# Substitutions in a minibinder against pyridoxine/pyridoxamine 5'-phosphate oxidase

The target is pyridoxine/pyridoxamine 5'-phosphate oxidase from Myxococcus xanthus.

Target sequence: MRTLTCVPDESTAKVHTCRAPFMLHRVMIPPDPIQRFAELFERAKQAIAVDPNAMVVATVGDDGRPSARVVLLKDFDARGFVFYTNHESRKGREARAHPYAALCFYWQPLNEQVRVEGRVERVTDAEADAYFQSRARGSQVGAWASLQSQPLATREELEARVAEVEQKYAGQPVPRPPHWSGFRVVPDRIEFWHAQESRLHDRHVYLREDGGWRTQMLYP

Starting binder sequence: VTDDELDAFFARHAERMRRDDNIGAFALFVEMYDAVRLDPDMDGARKERYKSLLRELRDSFFN

Here is the predicted structure of the unmutated complex.
């Protein structure tokens, strides 16, 4: 019998699950998925040189159809997972109108996938301001220079945009651009998946409940 | 990383975008970012400027 999820056979007569692996894995399953994510993310940063914080975010349009694209995880804690974007982009408009999202991390060198599902909330202006001000000035200028969602600029056009922003804010702090802010995905489901060469993949799901998490091992 | 290499990158990126090849366009940003980051001979100030710009352009590019 696979855990409490019980048999998928045409009847419940036979269990395919191995109780011993489940019992052995109990000691290895952390109770806090955010802490588990943090530990795994540290391993990803060591294994992936560029953008280990890249994740797919899926949003839902007014027609109920999903859309997805890569964004970068900028912060996470017990409240959830934060990314920053132009709130007037397609993903921003969809997340505001239909406040649910899914995140997917795939760290191929580790054979690890993490999926996050939950409600979306906007970070506060104070949080967005604090995050923007923590960034290097070159990144702040770059955020202004890249805001227009234009077709690819030439190198010369990009440098002109940068120079214009640098001149405009010369000698003063660069303010946060309009509609540049963050979303927090507040998780109610987090799944950790480890790929094996065999069919025996490890899938551990955390489901939100009364101030904590219930864990479940899923059939491969 | 030279101005000519950057010009070639922008041209290749524009071609991928004309073909609606968003994955290929993203891959080019990753490649150019690595080329800039790992170049020991690039002027330090220019290196930091382009690292920031390429990252911000990539991040803002996906709608």
């Amino acid at each position: 019998m696979r855990t409490l999820t019980c048999v998928p056979d045409e009847s419940t007569a036979k269990v395919h699950t191995c109780r011993a692996p489940f019992m052995l894995h109990r000691v290895m399953i952390p109770p806090d998925p955010i802490q588990r994510f943090a530990e795994l993310f540290e391993r990803a940063k060591q294994a992936i040189a560029v953008d280990p914080n890249a994740m797919v975010v899926a949003t839902v349009g007014d027609d109920g159809r999903p859309s997805a694209r890569v964004v970068l995880l900028k912060d996470f804690d017990a409240r959830g997972f934060v990314f920053y974007t132009n709130h007037e982009s397609r993903k921003g408009r969809e997340a505001r109108a239909h406040p649910y999202a899914a995140l997917c991390f795939y760290w191929q060198p580790l054979n690890e996938q993490v999926r996050v599902e939950g409600r979306v909330e906007r970070v506060t202006d104070a949080e967005a301001d604090a995050y923007f001000q923590s960034r290097a000035r070159g990144s702040q200028v770059g955020a202004w220079a890249s805001l227009q969602s234009q077709p690819l600029a030439t190198r010369e056009e990009l440098e002109a945009r940068v120079a214009e922003v640098e001149q405009k804010y010369a000698g003063q702090p660069v303010p946060r651009p309009p509609h540049w802010s963050g979303f927090r995905v507040v998780p109610d489901r987090i799944e950790f998946w480890h790929a094996q060469e065999s069919r025996l993949h490890d899938r551990h799901v955390y489901l939100r409940e009364d101030g904590g998490w219930r864990t479940q091992m899923l059939y491969p | 990383v030279t101005d000519d290499e950057l010009d070639a990158f922008f041209a290749r990126h524009a071609e991928r975008m004309r073909r609606d090849d968003n994955i290929g366009a993203f891959a080019l940003f990753v490649e150019m970012y690595d080329a800039v980051r790992l170049d020991p001979d690039m002027d330090g100030a220019r290196k930091e400027r382009y690292k920031s710009l390429l990252r911000e352009l990539r991040d803002s590019f996906f709608n």

Every structure and change in binding described here is a computational prediction, not a measurement.

## Design 1: F26Y+N63S

Does F26Y+N63S help or harm the starting binder, our first baseline?

Result: It helps predicted binding, and both substitutions carry forward.

On binder helix 2, F26 rests against target V70. Tyrosine keeps that contact, reaches target A54 and hydrogen-bonds to target D51. At the binder's C-terminus, serine gives up asparagine's contacts with target S89 and R90, though its backbone still bonds to target K91. The whole binder also shifts, bringing its N22 against target R69 and V70, so the gain cannot be assigned to either substitution.

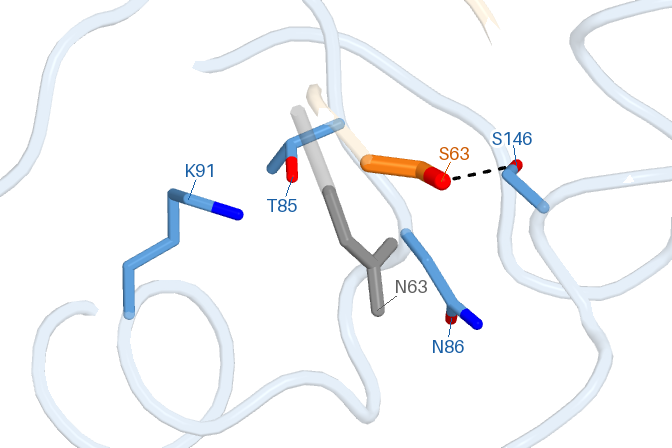
N63S near target T85, N86 and K91, with the old binder laid onto the new pose, the old side chain gray, the new one orange and target residues blue. Each close-up shows one of several predicted models, with close polar atoms joined by dashes; the discussion ignores those that don't recur across predictions.

## Design 2: D34N+F61Y

Is D34N+F61Y worth making?

Result: Probably, yes. A gain in binding is predicted, and this becomes the baseline.

Binder position 34, on helix 2, only grazes target V50 with or without its charge. On helix 3, F61 has no stable partner, whereas tyrosine lies against target P151 and hydrogen-bonds to the backbone of target L152. The added hydroxyl plausibly anchors the ring to this loop, although D34N may contribute too.

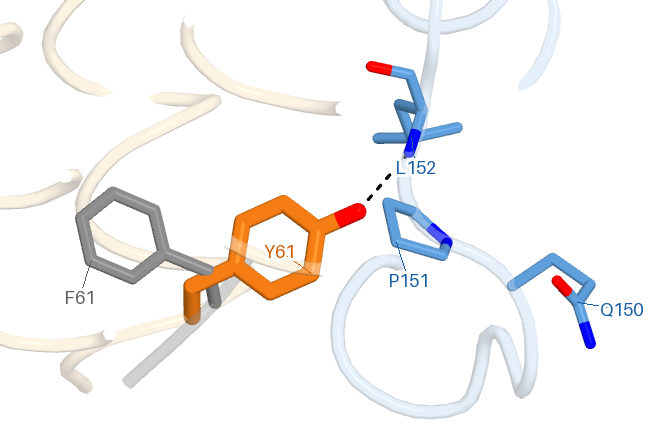
F61Y beside target Q150, P151 and L152.

## Design 3: D20Y+R58L

What happens to binding if we go with D20Y+R58L?

Result: It is predicted to get far weaker, so the baseline stays.

D20, in a binder loop, only brushes target R90. R58, on helix 3, forms a salt bridge with target D51 and leans on target L72. Leucine cannot pair with that negative charge, which may explain the fall. The variant cannot be placed reliably on the target, however, so its contacts are unknown.

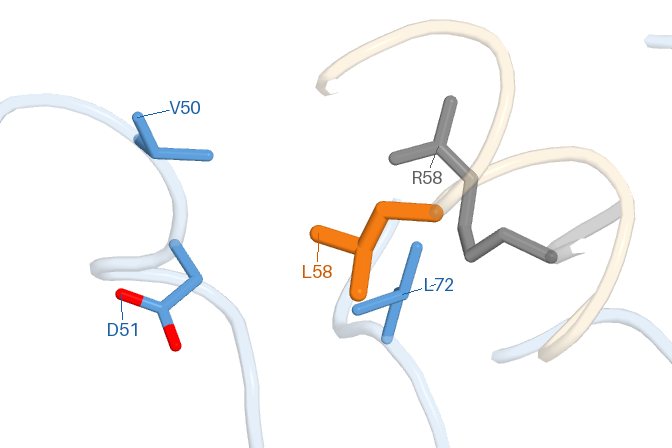
R58L with target V50, D51 and L72.

## Design 4: L53N+L57I

Does L53N+L57I make the binder less effective?

Result: Yes, far less effective in the prediction. Neither substitution is kept.

Both sit on binder helix 3, where L53 lies against target R155 and E159, and L57 skims target L152 and L158. Asparagine puts a polar amide in place of a hydrocarbon, and isoleucine branches closer to the backbone. Either might disturb how the helix sits, but no dependable bound structure emerges to show it.

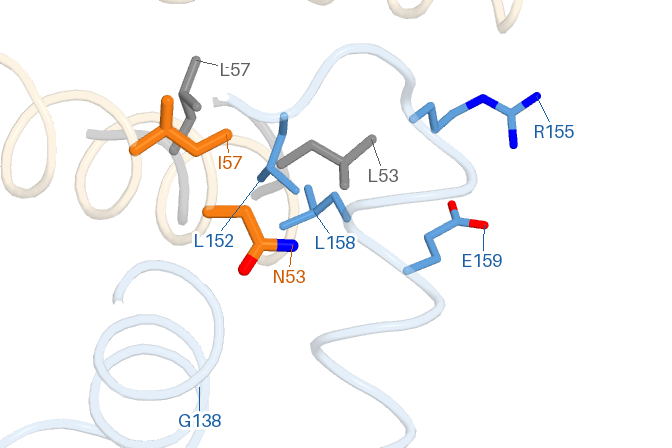
L53N+L57I near target L152, R155, L158 and E159.

## Design 5: Y33F+E56L

Put plainly, does Y33F+E56L help or harm?

Result: It helps modelled binding and gives us a new baseline.

On binder helix 2, residue 33 touches target V50 with or without its hydroxyl. On helix 3, residue 56 meets target L158 and V162 both before and after. The partners are unchanged, but leucine probably suits those hydrophobic side chains better than glutamate, whose charge is costly to shield from water. Y33F may share the credit.

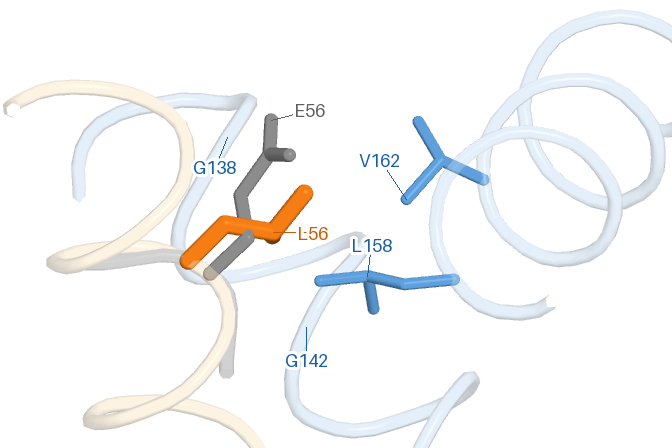
E56L among target G138, G142, L158 and V162.

## Design 6: A14W+L53D

Would A14W+L53D be worthwhile?

Result: Probably not. Binding is predicted to fall, and we keep the baseline.

On binder helix 1, A14 touches target A153, while the much larger tryptophan lies against target R155 and L158. Binder L53 contacts target E159, but aspartate finds no lasting partner, perhaps because the two acids repel. The binder also shifts, and its D3 and L6 lose hold of target R155.

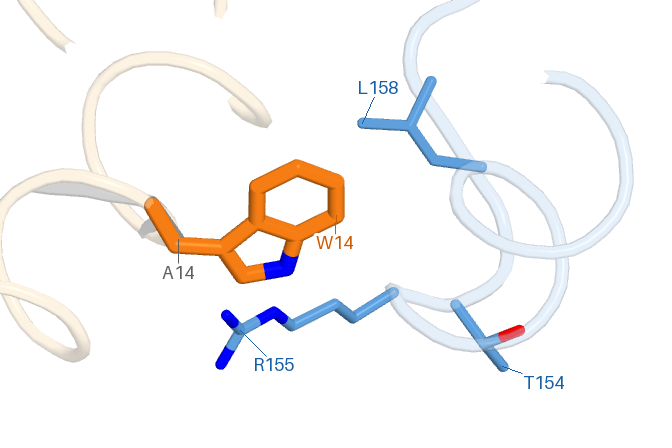
A14W near target T154, R155 and L158, with the old binder laid onto the new pose.

## Design 7: F10Y+F29Y

How does binding respond to F10Y+F29Y?

Result: It is predicted to stay roughly unchanged, and the baseline stands.

On binder helix 1, F10 contacts target T154, R155 and L158, and tyrosine loses the last of these. On helix 2, Y29 keeps phenylalanine's contact with target V50 and adds a hydrogen bond to target D51. Gains and losses may cancel, so an extra hydrogen bond need not mean a better design.

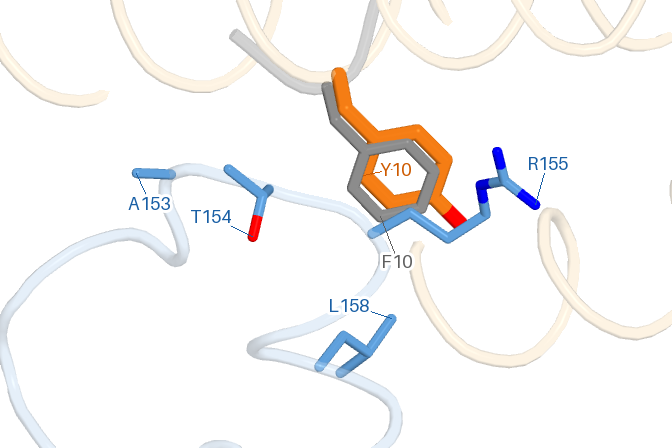
F10Y beside target A153, T154, R155 and L158.

## Design 8: S60I

Does S60I leave the binder less able to bind?

Result: No, it is predicted to bind slightly better. S60I joins the baseline.

On binder helix 3, S60 makes a backbone hydrogen bond to target S146. Isoleucine instead nestles against target G142, A145, S146 and L152. The small residues in that patch appear to leave room for a larger hydrophobic side chain. Because this substitution comes alone, the modest gain belongs to it.

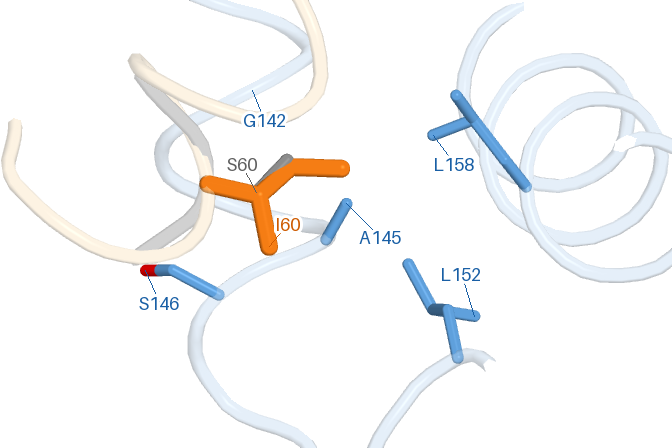
S60I among target G142, A145, S146 and L152.

## Design 9: L53N+R58H

Is L53N+R58H a help or a harm?

Result: A harm to predicted binding, so it is set aside.

Both changes are on binder helix 3. In this baseline L53 rests on target R155 and L158, which asparagine hardly reaches. H58 hydrogen-bonds to target D51 but lacks arginine's salt bridge and its contact with target L72. A shorter, mostly neutral histidine is probably a poorer partner for the acid, though either change could cause the loss.

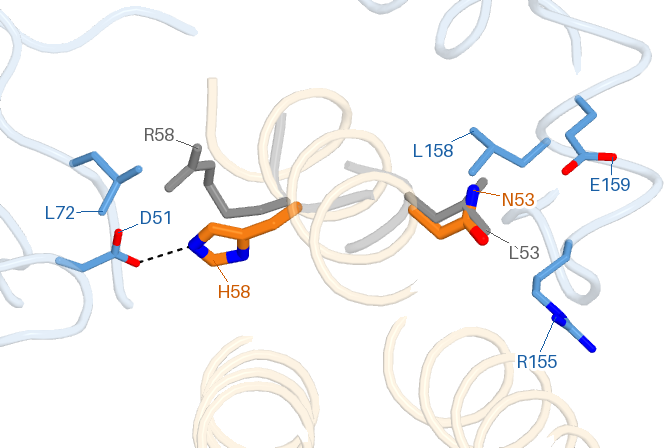
L53N+R58H with target D51, L72, R155 and L158.

## Design 10: F10Y+R18L

Is there anything to gain from F10Y+R18L?

Result: Probably not. Slightly weaker binding is expected, and the baseline holds.

On binder helix 1, tyrosine at position 10 keeps target R155 and L158 but this time loses T154. Residue 18 touches target P151 as either arginine or leucine. As in design 7, binder D3 loses its salt bridge to target R155, hinting that the added hydroxyl unsettles this end of the helix.

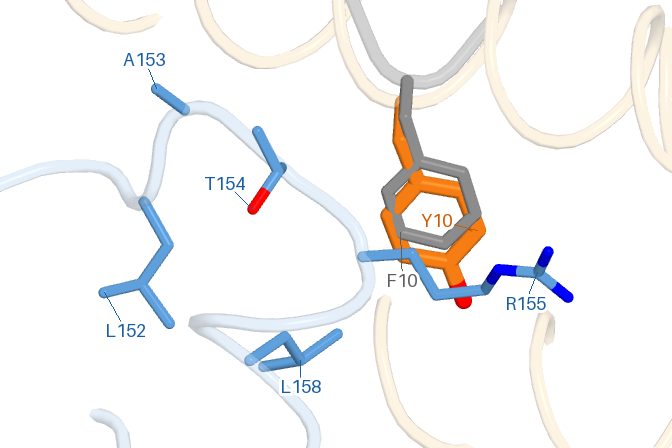
F10Y near target L152, T154, R155 and L158.

## Design 11: H13F+M17I

What does H13F+M17I do to binding?

Result: Very little, by the prediction. The baseline is unchanged.

Both positions lie on binder helix 1. Residue 13 has no consistent target partner as histidine or phenylalanine, and isoleucine at 17 takes over methionine's contact with target P151. Extra hydrophobic character presumably earns little when it covers no new part of the target.

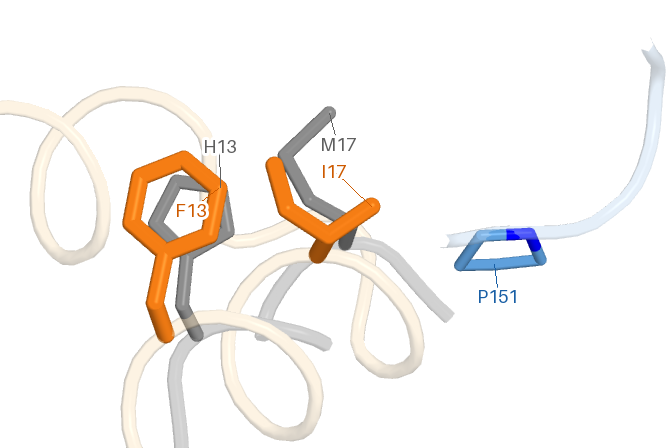
H13F+M17I with target P151.

## Design 12: R18F

Does R18F render the binder less effective?

Result: No, it is computed to be about equally effective. The baseline keeps R18.

Phenylalanine at this helix 1 position lies against target P151, just as arginine does and leucine did in design 10. The proline seems to accept several kinds of hydrocarbon surface, with little need for the positive charge.

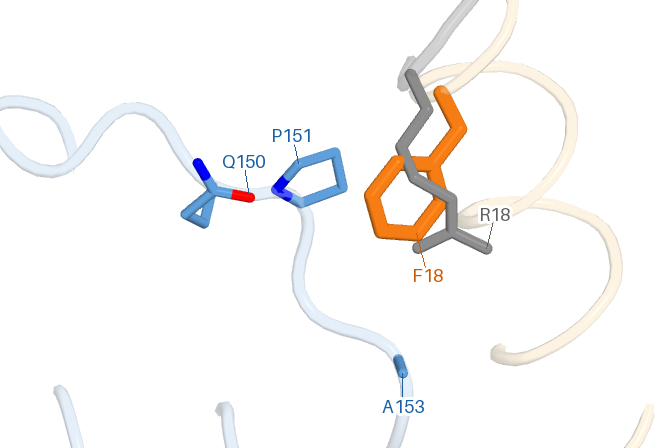
R18F beside target Q150, P151 and A153.

## Design 13: Y26F+L56F

Does Y26F+L56F help binding or hurt it?

Result: Neither, really, in the model. We stay with the baseline.

Returning binder position 26 to phenylalanine removes the hydrogen bond to target D51 but preserves contact with target A54 and V70. On helix 3, F56 keeps leucine's partners, target L158 and V162, and adds G138. Either that hydrogen bond matters little or the larger side chain at 56 makes up for it.

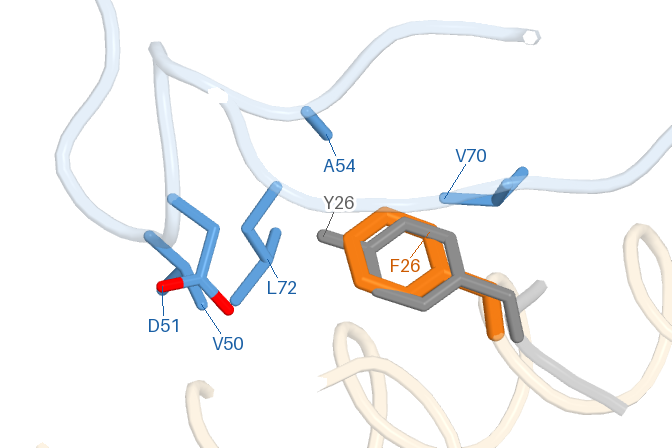
Y26F among target V50, D51, A54 and V70.

## Design 14: N22D+L56D

Should we make N22D+L56D?

Result: Probably not. Predicted binding drops, and neither change carries forward.

On binder helix 2, D22 still touches target R69 but loses asparagine's hydrogen bond to the backbone of target V70, plausibly because aspartate has no amide to donate one. On helix 3, D56 remains against target L158 and V162. That puts an acid back on the hydrophobic patch, the same likely mismatch that design 5 removed.

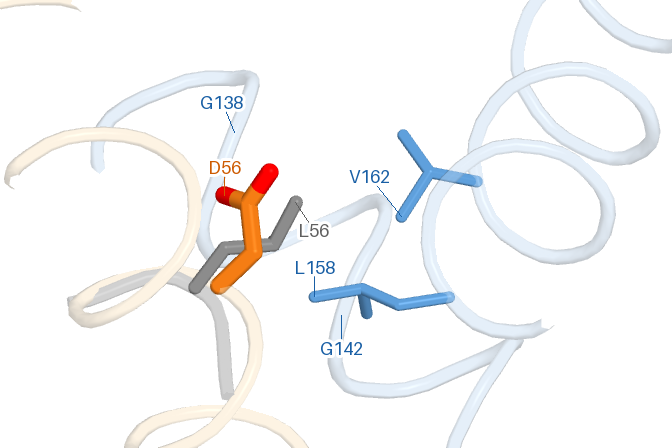
L56D among target G138, G142, L158 and V162.

## Design 15: H13A+I60A

Where does H13A+I60A leave binding?

Result: Slightly weaker, as modelled, so the baseline remains.

Binder position 13 makes no lasting target contact either way. On helix 3, alanine at 60 retains target S146 but falls short of G142, A145 and L152. Together with design 8, this suggests that the lost bulk at 60 is the likelier cause.

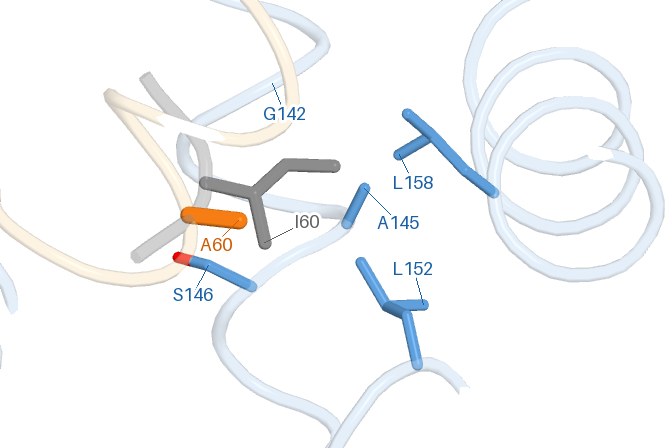
I60A among target G142, A145, S146 and L152.

## Design 16: H13F+M42I

Is the binder any less effective with H13F+M42I?

Result: No, about the same binding is expected. The baseline carries on.

Neither binder position 13, on helix 1, nor 42, in a loop, steadily engages the target before or after. Some contacts elsewhere rearrange, but the flat outcome fits side chains that lie outside the interface.

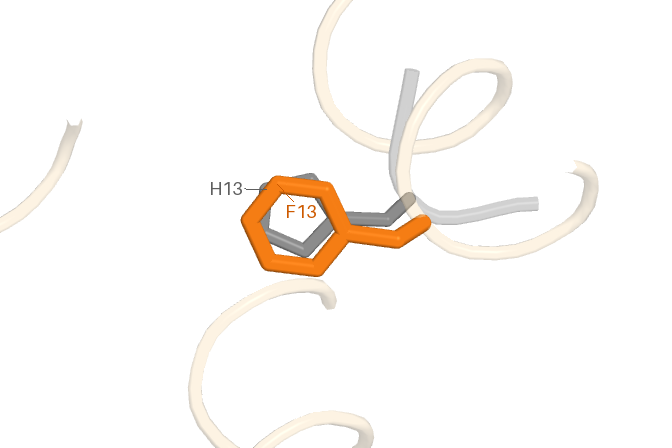
H13F, with no target residue close enough to be drawn.

## Design 17: F10V+F62V

Would F10V+F62V pay off?

Result: Probably not. Computed binding weakens, and the pair is not kept.

On binder helix 1, valine at 10 holds target T154 and R155 but lacks phenylalanine's reach to L158. On helix 3, V62 settles against target V70, V71 and L72, which F62 only skims. Since position 62 gains contact, the missing ring at 10 is the more likely cause, though it is not tested alone.

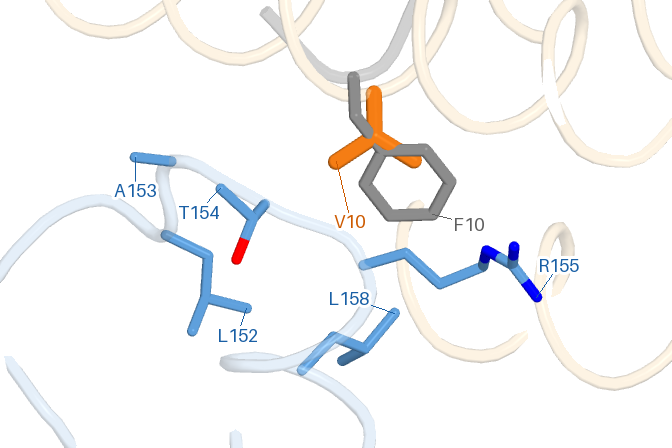
F10V near target L152, T154, R155 and L158.

## What this target wants from a binder

The best overall is design 8, which carries F26Y+Y33F+D34N+E56L+S60I+F61Y+N63S and is predicted to bind far better than the start.

Final sequence: VTDDELDAFFARHAERMRRDDNIGAYALFVEMFNAVRLDPDMDGARKERYKSLLRLLRDIYFS

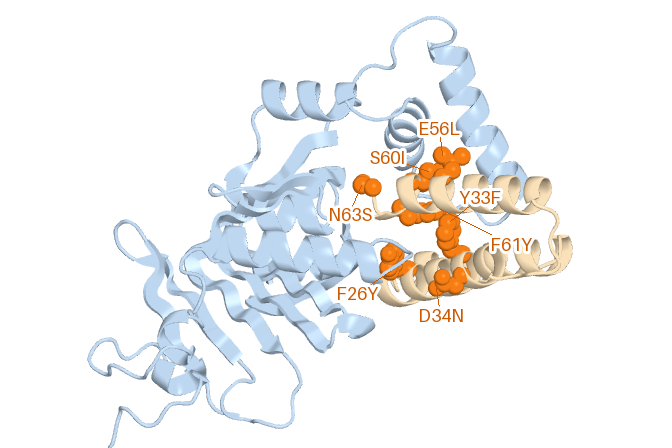
The whole final complex, with the target pale blue, the binder pale orange and side chains that differ from the start as orange spheres.

The predictions favor hydrophobic side chains around target L158: phenylalanine at binder position 10, leucine at 53, and leucine or perhaps phenylalanine at 56. They also favor isoleucine at 60, against target G142, A145, S146 and L152. That slight gain is the only one traced to a single substitution, so the other preferences are inferred from pairs.

Among polar contacts, the favored designs keep binder R58 paired with target D51, and binder N22 and Y61 bonded to the target backbone at V70 and L152, respectively. They keep an aromatic ring at binder position 26, although its hydroxyl may be optional. Binder positions 13, 17, 18 and 42 appear tolerant but show no gain.

The predictions disfavor designs that put small polar or acidic side chains at binder positions 53 and 56, place an acid at 22, remove the charge at 58, or shrink the side chains at 10 and 60.